# Editing a minibinder against a YokE-like PH domain

Our target is a YokE-like PH domain-containing protein from Frankiaceae.

Target sequence: MGAGLFVENPVSVTCFLRGAADAVPPRWSFGVLILDGRTLTWRSFYYCSRNRVTRLPSRLDVEQVREVRGAEKFKIKADLFRIVVCQSTSGRLELGLPALDVPLVRRAIQRDQGESFPVSG

Starting binder: DLFKKLYDKFLKAIAFKSLIRRLGEILENPDEEVPEEEEKEIYKFLIKNFGLSKDDLPSKEEKEEFYKKIYDEFVSFDIKQ

Computed backbone of the complex, before any changes:
Amino acid sequence: MGAGLFVENPVSVTCFLRGAADAVPPRWSFGVLILDGRTLTWRSFYYCSRNRVTRLPSRLDVEQVREVRGAEKFKIKADLFRIVVCQSTSGRLELGLPALDVPLVRRAIQRDQGESFPVSG
Amino acid sequence: DLFKKLYDKFLKAIAFKSLIRRLGEILENPDEEVPEEEEKEIYKFLIKNFGLSKDDLPSKEEKEEFYKKIYDEFVSFDIKQ
């Protein structure tokens, strides 16, 4: 089978998460963002016995991709990570991602913007 | 102090896996141009973390071979772990 561009595999990327949106931690929390092509979910790495899966709002609008700054540098290594600032209907949220995962996550967010996810198969 | 060093090493390993994932995508899609900003991030990472100099960076004609060499070497290392 040649280049199956619509063959989707679940992809997980490291993601610090923070925001005011529903179910999103208010302080920078370390975890894993799961890109299933149908949903964006986040799982805290920090509390293994209480791993809760947070389903991110489905209508994220990327406002900005910015550098890690200020006190964030204490937790998030600025030369390796970037901050994707998003708005949603339930509030603002921010994703701290490895710099080279930002395009992948932006594509997943665009797929999630008010349209059905691509159907695998 | 030691904890900070281990934490930084852990974050670097995470960023390394992101690099390998992206290089794999680039190699699977050779007809697609890599955006300049993304290419800069790749080169910064290699220079800062793997001791490459600016003189080691590929010319336009050498880019695909360069990315393949990096990918093959590091994926083979990562798979063994």

Every structure and binding effect we discuss is predicted, not measured.

## Leu19→Met and Arg22→Lys

With Leu19→Met and Arg22→Lys, both in the binder's first helix, predicted association improves. Met19 rests on target Leu100, as leucine did. Arg22 had no steady partner, while Lys22 sits near target Arg107, a like charge. Meanwhile, binder Arg21 moves its hydrogen bond from the target backbone at Leu100 to that at Ser12, leaving target Leu104 and Arg107. These trades offer no clear explanation. We keep both edits, and this variant becomes the parent sequence, our basis for comparison.

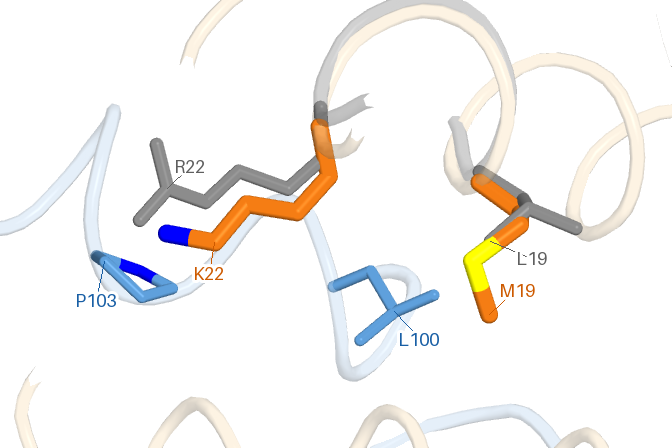
Leu19→Met and Arg22→Lys near target Leu100 and Pro103, with old side chains gray, new ones orange and target residues blue. Only one of the repeated predictions is pictured each time, with dashes for its possible hydrogen bonds; only those that persist from model to model count as bonds in the text.

## Asp1→Asn and Ser18→Ala

In the model, Asp1→Asn and Ser18→Ala render the binder stickier toward the target. Position 1, in a loop, makes no lasting contact either way. In the first helix, position 18 exchanges a hydrogen bond to target Asp101 for contact with target Pro98. A methyl group against a proline ring is a plausible source of the gain, though the edits come together. Both join the parent sequence.

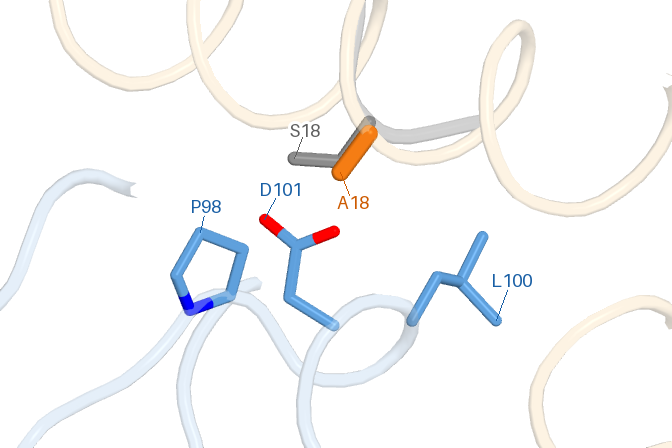
Ser18→Ala beside target Pro98, Leu100 and Asp101.

## Tyr7→His and Arg21→Tyr

On this prediction, Tyr7→His and Arg21→Tyr would make binding much weaker. In the parent sequence, Tyr7 lies against target Lys75 and hydrogen-bonds to its backbone, while Arg21 forms a salt bridge with target Asp101. Histidine has a shorter reach than tyrosine, and tyrosine lacks arginine's charge, so two anchors may fail at once. The variant cannot be placed reliably on the target, and we keep neither edit.

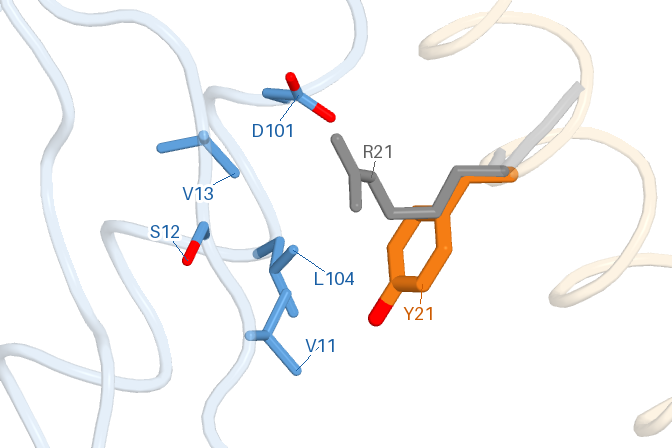
Arg21→Tyr, laid onto the parent sequence's pose, with target Ser12, Asp101 and Leu104.

## Ala18→Ser and Arg21→Lys

Should Ala18→Ser and Arg21→Lys be adopted, we expect the target to be held far more weakly. No dependable arrangement emerges to show what becomes of the contacts with target Pro98 and Asp101. We have already seen Ser18 in binders that dock, so suspicion falls on Lys21 or the combination. Perhaps Asp101 needs arginine's broad guanidinium group as well as its charge. The parent sequence stands.

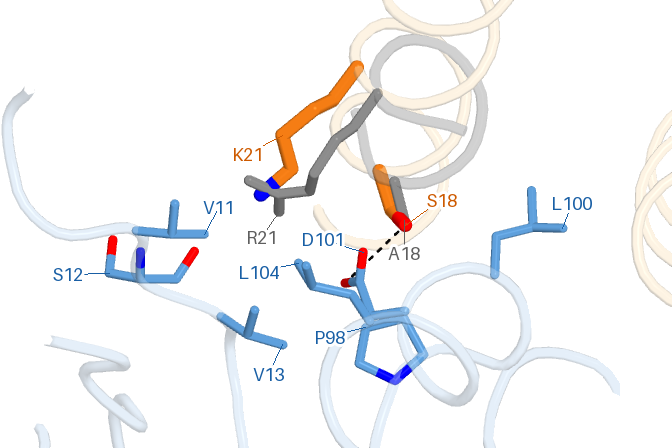
Ala18→Ser and Arg21→Lys with target Ser12, Pro98 and Asp101.

## Ile14→Glu and Met19→Val

Upon Ile14→Glu and Met19→Val, the complex is predicted to form much less readily. Ile14, in the first helix, touches target Thr14 and Phe30. Glu14 stays on the threonine and hydrogen-bonds to it, but leaves the aromatic ring. Val19 still reaches target Leu100. New contacts, from binder Leu11 to target Phe16 and Phe30 and from binder Glu41 to target Leu100, do not compensate. A charge beside this greasy patch is probably costly, and we drop both edits.

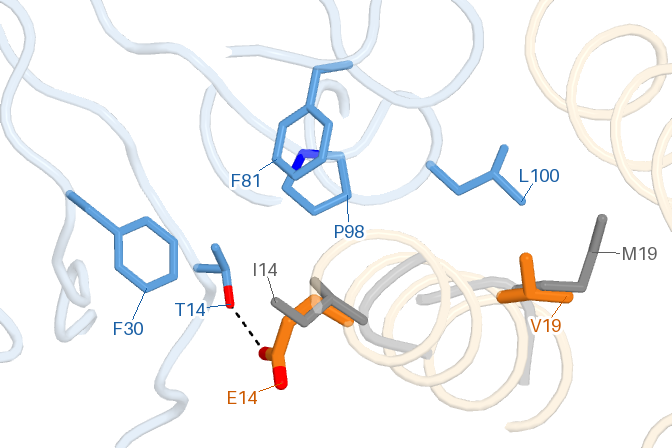
Ile14→Glu and Met19→Val with target Thr14, Phe30 and Leu100.

## Tyr7→Glu and Ala18→Arg

With Tyr7→Glu and Ala18→Arg, modelled association deteriorates sharply. We have no trustworthy structure, so we reason from the old contacts. Glutamate removes the ring that lay along target Lys75, and arginine puts a long, charged chain where a methyl group met target Pro98. Either could be responsible, and neither goes forward.

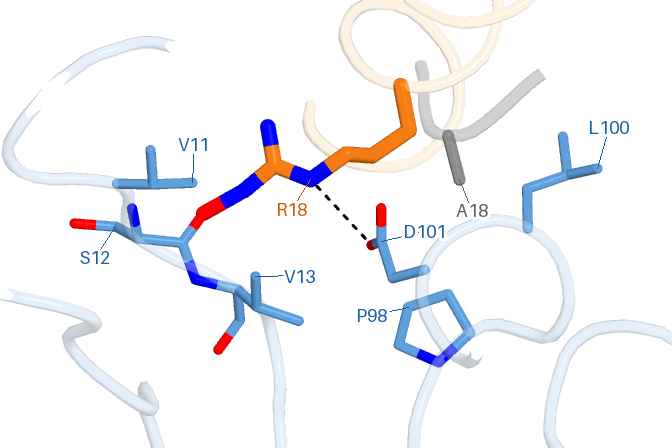
Ala18→Arg among target Ser12, Pro98, Leu100 and Asp101.

## Asp8→Gln and Leu11→Ile

As computed, Asp8→Gln and Leu11→Ile leave the binder far less sticky. Both sit in the first helix. Asp8 leans on target Lys77, whereas neutral Gln8 only grazes it. Ile11 retains leucine's partners, target Lys77 and Phe81, yet binder Ala18 comes away from target Pro98. Losing a negative charge near lysine may hurt, and isoleucine's branch near the backbone may alter how the helix sits. We stay with the parent sequence.

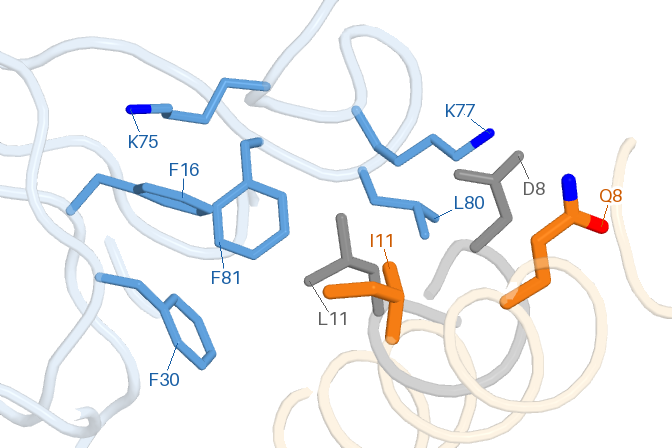
Asp8→Gln and Leu11→Ile with target Phe16, Lys77 and Phe81.

## Lys4→Arg and Met19→Lys

The prediction for Lys4→Arg and Met19→Lys is much weaker binding. Lys4, early in the first helix, only brushes target Phe74, while Met19 lies on target Leu100. The variant's placement is uncertain, but putting a charge against that leucine looks more disruptive than swapping two basic residues at the edge. Both edits are set aside.

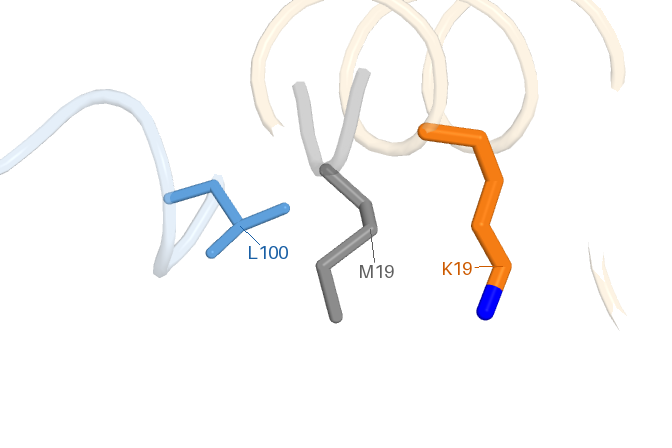
Met19→Lys next to target Leu100.

## Leu11→Trp and Lys44→Arg

Should we adopt Leu11→Trp and Lys44→Arg, the expected hold on the target is far looser. Trp11 adds target Phe16 and Leu80 to leucine's contacts with Lys77 and Phe81. But look at its neighbours on the binder: Tyr7 loses its hydrogen bond to target Lys75, Asp8 leaves target Lys77, and Ile14 leaves target Phe30. The bulky ring seems to gain contacts at their expense. In the second helix, Arg44 remains a positive charge near target Arg82, just as lysine was. We keep neither.

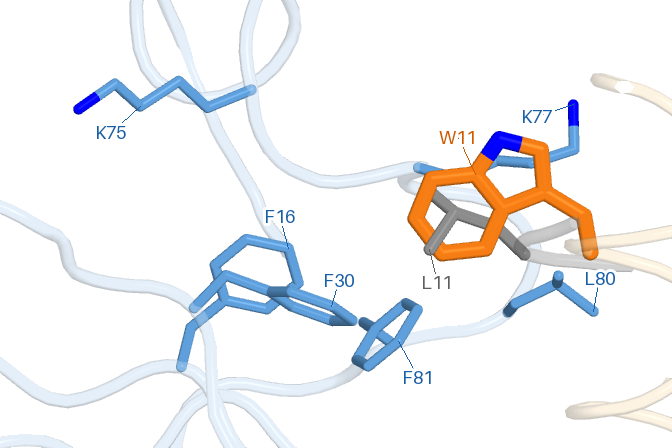
Leu11→Trp amid target Phe16, Phe30, Lys77, Leu80 and Phe81.

## Lys22→Leu and Glu38→Met

After Lys22→Leu and Glu38→Met, the modelled complex forms far less readily. You might expect a benefit from removing Lys22's charge near target Arg107, or from offering target Pro103 something greasier than the second helix's Glu38. Yet the binder finds no convincing position, and the old contacts do not tell us why. The parent sequence is unchanged.

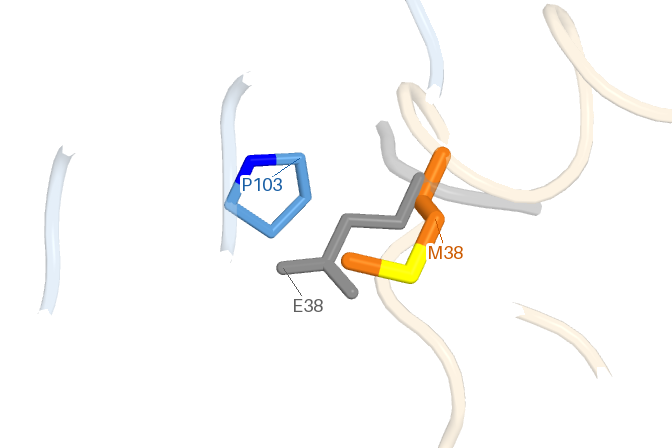
Glu38→Met beside target Pro103.

## Leu11→Ile and Lys48→Leu

With Leu11→Ile and Lys48→Leu, predicted association deteriorates. Ile11 keeps target Lys77 and Phe81 and adds Phe30, but binder Ala18 again parts from target Pro98. Seeing that loss twice suggests that isoleucine causes it. In the second helix, Lys48 rests against the oppositely charged target Asp79, which Leu48 scarcely reaches. That may contribute too, and both edits are dropped.

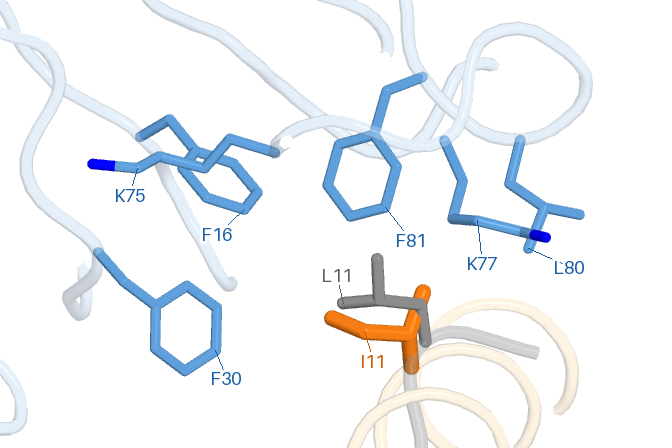
Leu11→Ile with target Phe30, Lys77 and Phe81.

## Phe10→Met and Phe16→Arg

By this calculation, Phe10→Met and Phe16→Arg, both in the first helix, make the binder stickier. Met10 takes over phenylalanine's contact with target Phe30, and binder position 16 has no steady partner before or after. Flexible methionine may fit the ring more comfortably, or arginine may better suit a position outside the interface. The contacts cannot settle it. Both edits enter the parent sequence.

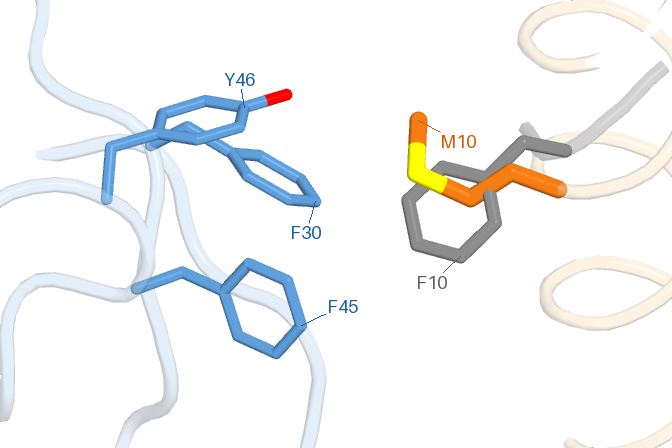
Phe10→Met with the target's Phe30, Phe45 and Tyr46.

## Glu38→Tyr and Asn49→Gln

On this prediction, Glu38→Tyr and Asn49→Gln, both in the second helix, would weaken binding greatly. Tyr38 still meets target Pro103. Asn49 sits against target Asp79 and hydrogen-bonds to its backbone, but Gln49, one methylene longer, finds no stable contact. The binder shifts, its Lys48 leaving target Asp79 as its Ile42 reaches target Leu100. Extra bulk at either edited site could drive that movement. Neither edit stays.

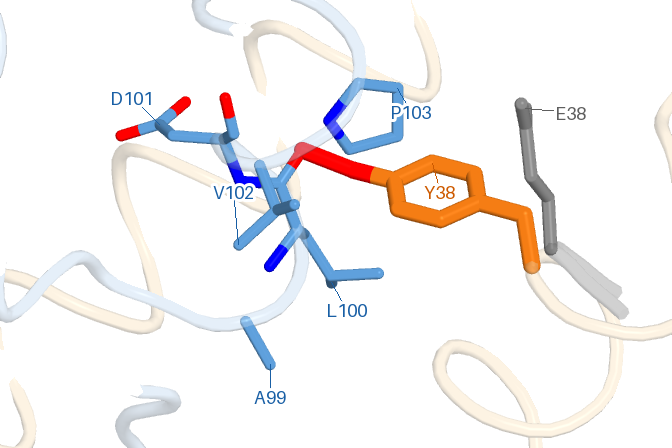
Glu38→Tyr near target Leu100 and Pro103.

## Leu11→Met and Lys48→Tyr

If Leu11→Met and Lys48→Tyr are adopted, the target is expected to be held more weakly. Leu11 now touches target Lys77 and Leu80; Met11 keeps Lys77 and trades Leu80 for target Phe16, Phe30 and Phe81. Binder Asp8 even gains a salt bridge to target Lys77. Tyr48, however, gives up lysine's contact with target Asp79. We cannot separate the two effects, but more contacts evidently need not mean better predicted binding. We retain the parent sequence.

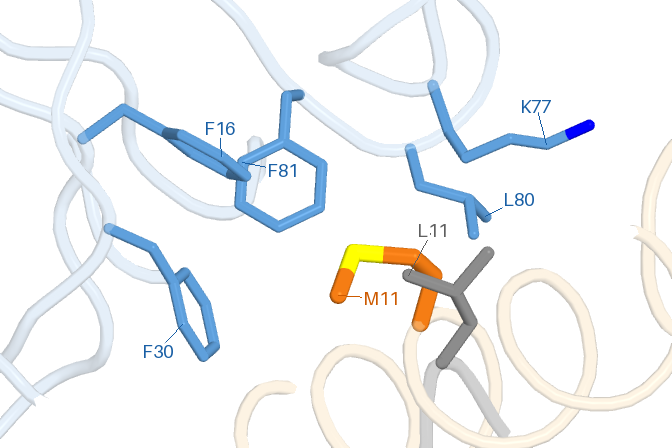
Leu11→Met among target Phe16, Phe30, Lys77, Leu80 and Phe81.

## Lys48→Asn and Asn49→Ile

Upon Lys48→Asn and Asn49→Ile, the complex is computed to form about as readily. Asn48 makes only glancing contact with target Asp79. Ile49 cannot supply asparagine's hydrogen bond, but lies against target Asp79 and Leu80. Elsewhere, binder Tyr7 loses its hydrogen bond to target Lys75, and binder Ala15 leaves target Leu80. New nonpolar contact may offset these losses, and Lys48 appears dispensable in this setting. The edits are not carried forward.

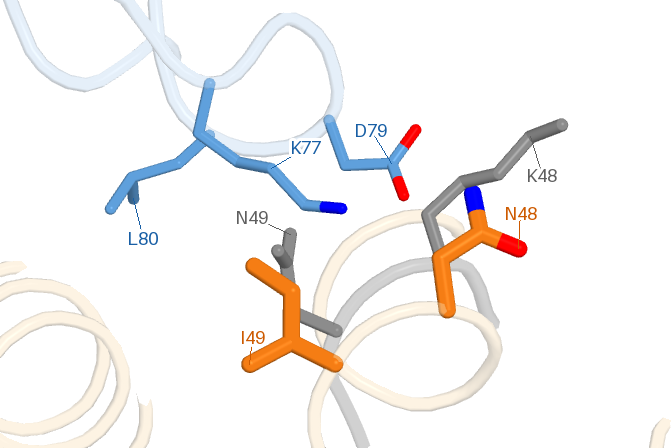
Lys48→Asn and Asn49→Ile with target Lys77, Asp79 and Leu80.

## Phe45→Leu and Ile79→Lys

With Phe45→Leu and Ile79→Lys, modelled association improves. In the binder's second helix, Phe45 touches target Leu80, Ala99 and Leu100. Leu45 keeps both leucines, and binder Ile42 now joins it on Leu100, so the smaller side chain may let the helix settle more snugly. Binder position 79, in the third helix, has no regular target contact either way, although an indirect effect is possible. We take both into the parent sequence.

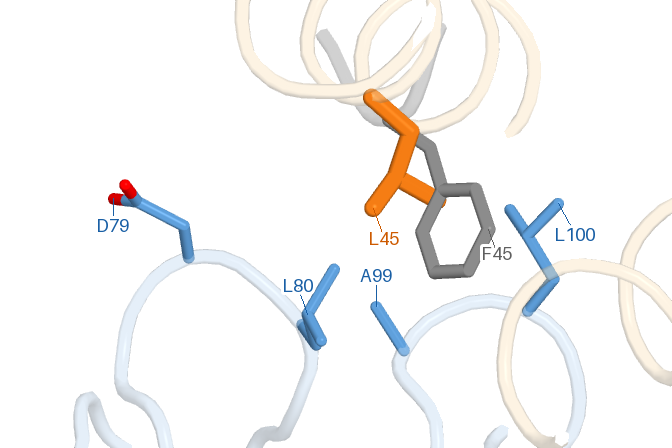
Phe45→Leu with target Leu80, Ala99 and Leu100.

## Asp8→Leu and Met19→Lys

In the model, Asp8→Leu and Met19→Lys render the binder much less sticky. The edits remove an acid beside target Lys77 and a nonpolar partner for target Leu100. As with the earlier Lys19 variant, no reliable bound structure appears. That strengthens the case against a charge there, though losing Asp8 may also matter. We discard both.

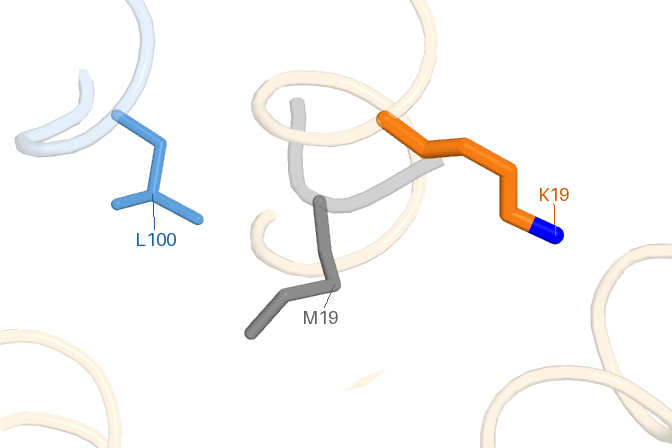
Met19→Lys, laid onto the parent sequence's pose, beside target Leu100.

## Ile14→Val and Leu45→Phe

Ile14→Val and Leu45→Phe are predicted to make binding weaker. Val14, one carbon smaller, keeps target Thr14 but no longer reaches target Phe30. Phe45 keeps target Leu80 and loses Leu100. Binder Lys22 and Ile42 also come off target Leu100, and binder Asn49 off target Leu80. Too little side chain at one site and too much at the other would fit our earlier observations. Neither edit is kept.

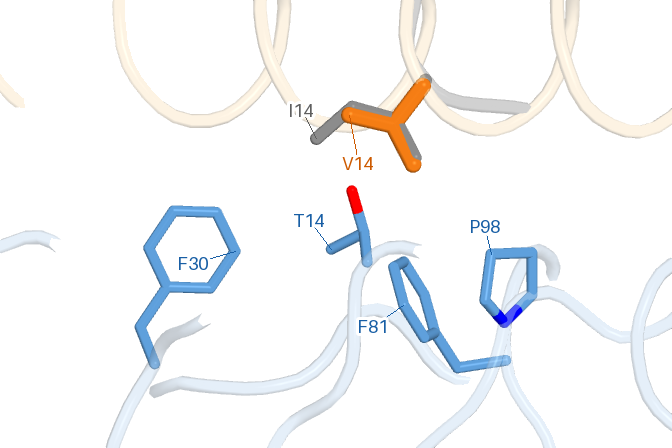
Ile14→Val with target Thr14, Phe30, Phe81 and Pro98.

## What this target wants from a binder

The best design carries Asp1→Asn, Phe10→Met, Phe16→Arg, Ser18→Ala, Leu19→Met, Arg22→Lys, Phe45→Leu and Ile79→Lys. Its predicted binding is far better than the starting binder's, and its interface is modelled with confidence.

Final sequence: NLFKKLYDKMLKAIARKAMIRKLGEILENPDEEVPEEEEKEIYKLLIKNFGLSKDDLPSKEEKEEFYKKIYDEFVSFDKKQ

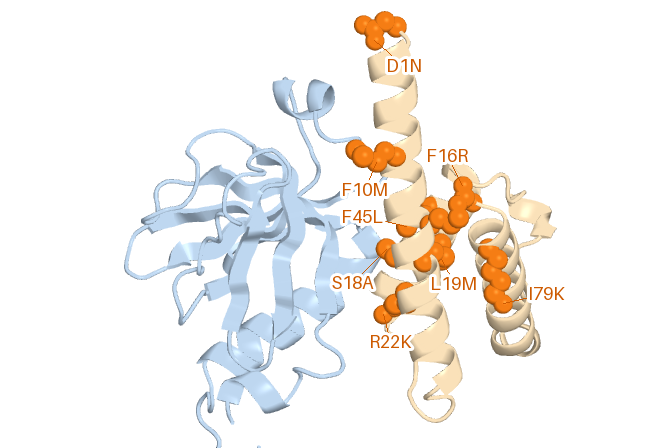
The whole final complex, target pale blue and binder pale orange, with side chains that differ from the start as orange spheres.

The predictions favor a nonpolar face on the first helix, with closely matched side-chain sizes. Met10 and Ile14 cover target Phe30, and Leu11 fits among target Phe16, Lys77 and Phe81. Small Ala15 and Ala18 meet target Leu80 and Pro98, respectively. Met19 shares target Leu100 with Lys22 and with the second helix's Ile42 and Leu45, the last also reaching target Leu80.

Around that face, the favored design has polar anchors. Tyr7 and Asn49 hydrogen-bond to the target backbone at Lys75 and Asp79. Arg21, Glu25 and Glu41 form salt bridges with target Asp101, Arg107 and Arg82, while Asp8 and Glu38 rest on target Lys77 and Pro103.

Because the edits come in pairs, lessons about single positions remain inferences. With that caution, the predictions argue against charge at binder positions 14 and 19, bulk at 18, and a ring at 45. They also discourage replacing Tyr7, Asp8, Leu11, Arg21 or Glu38. Above all, they favor side chains that fit their own patch of the target while leaving their neighbours' contacts intact.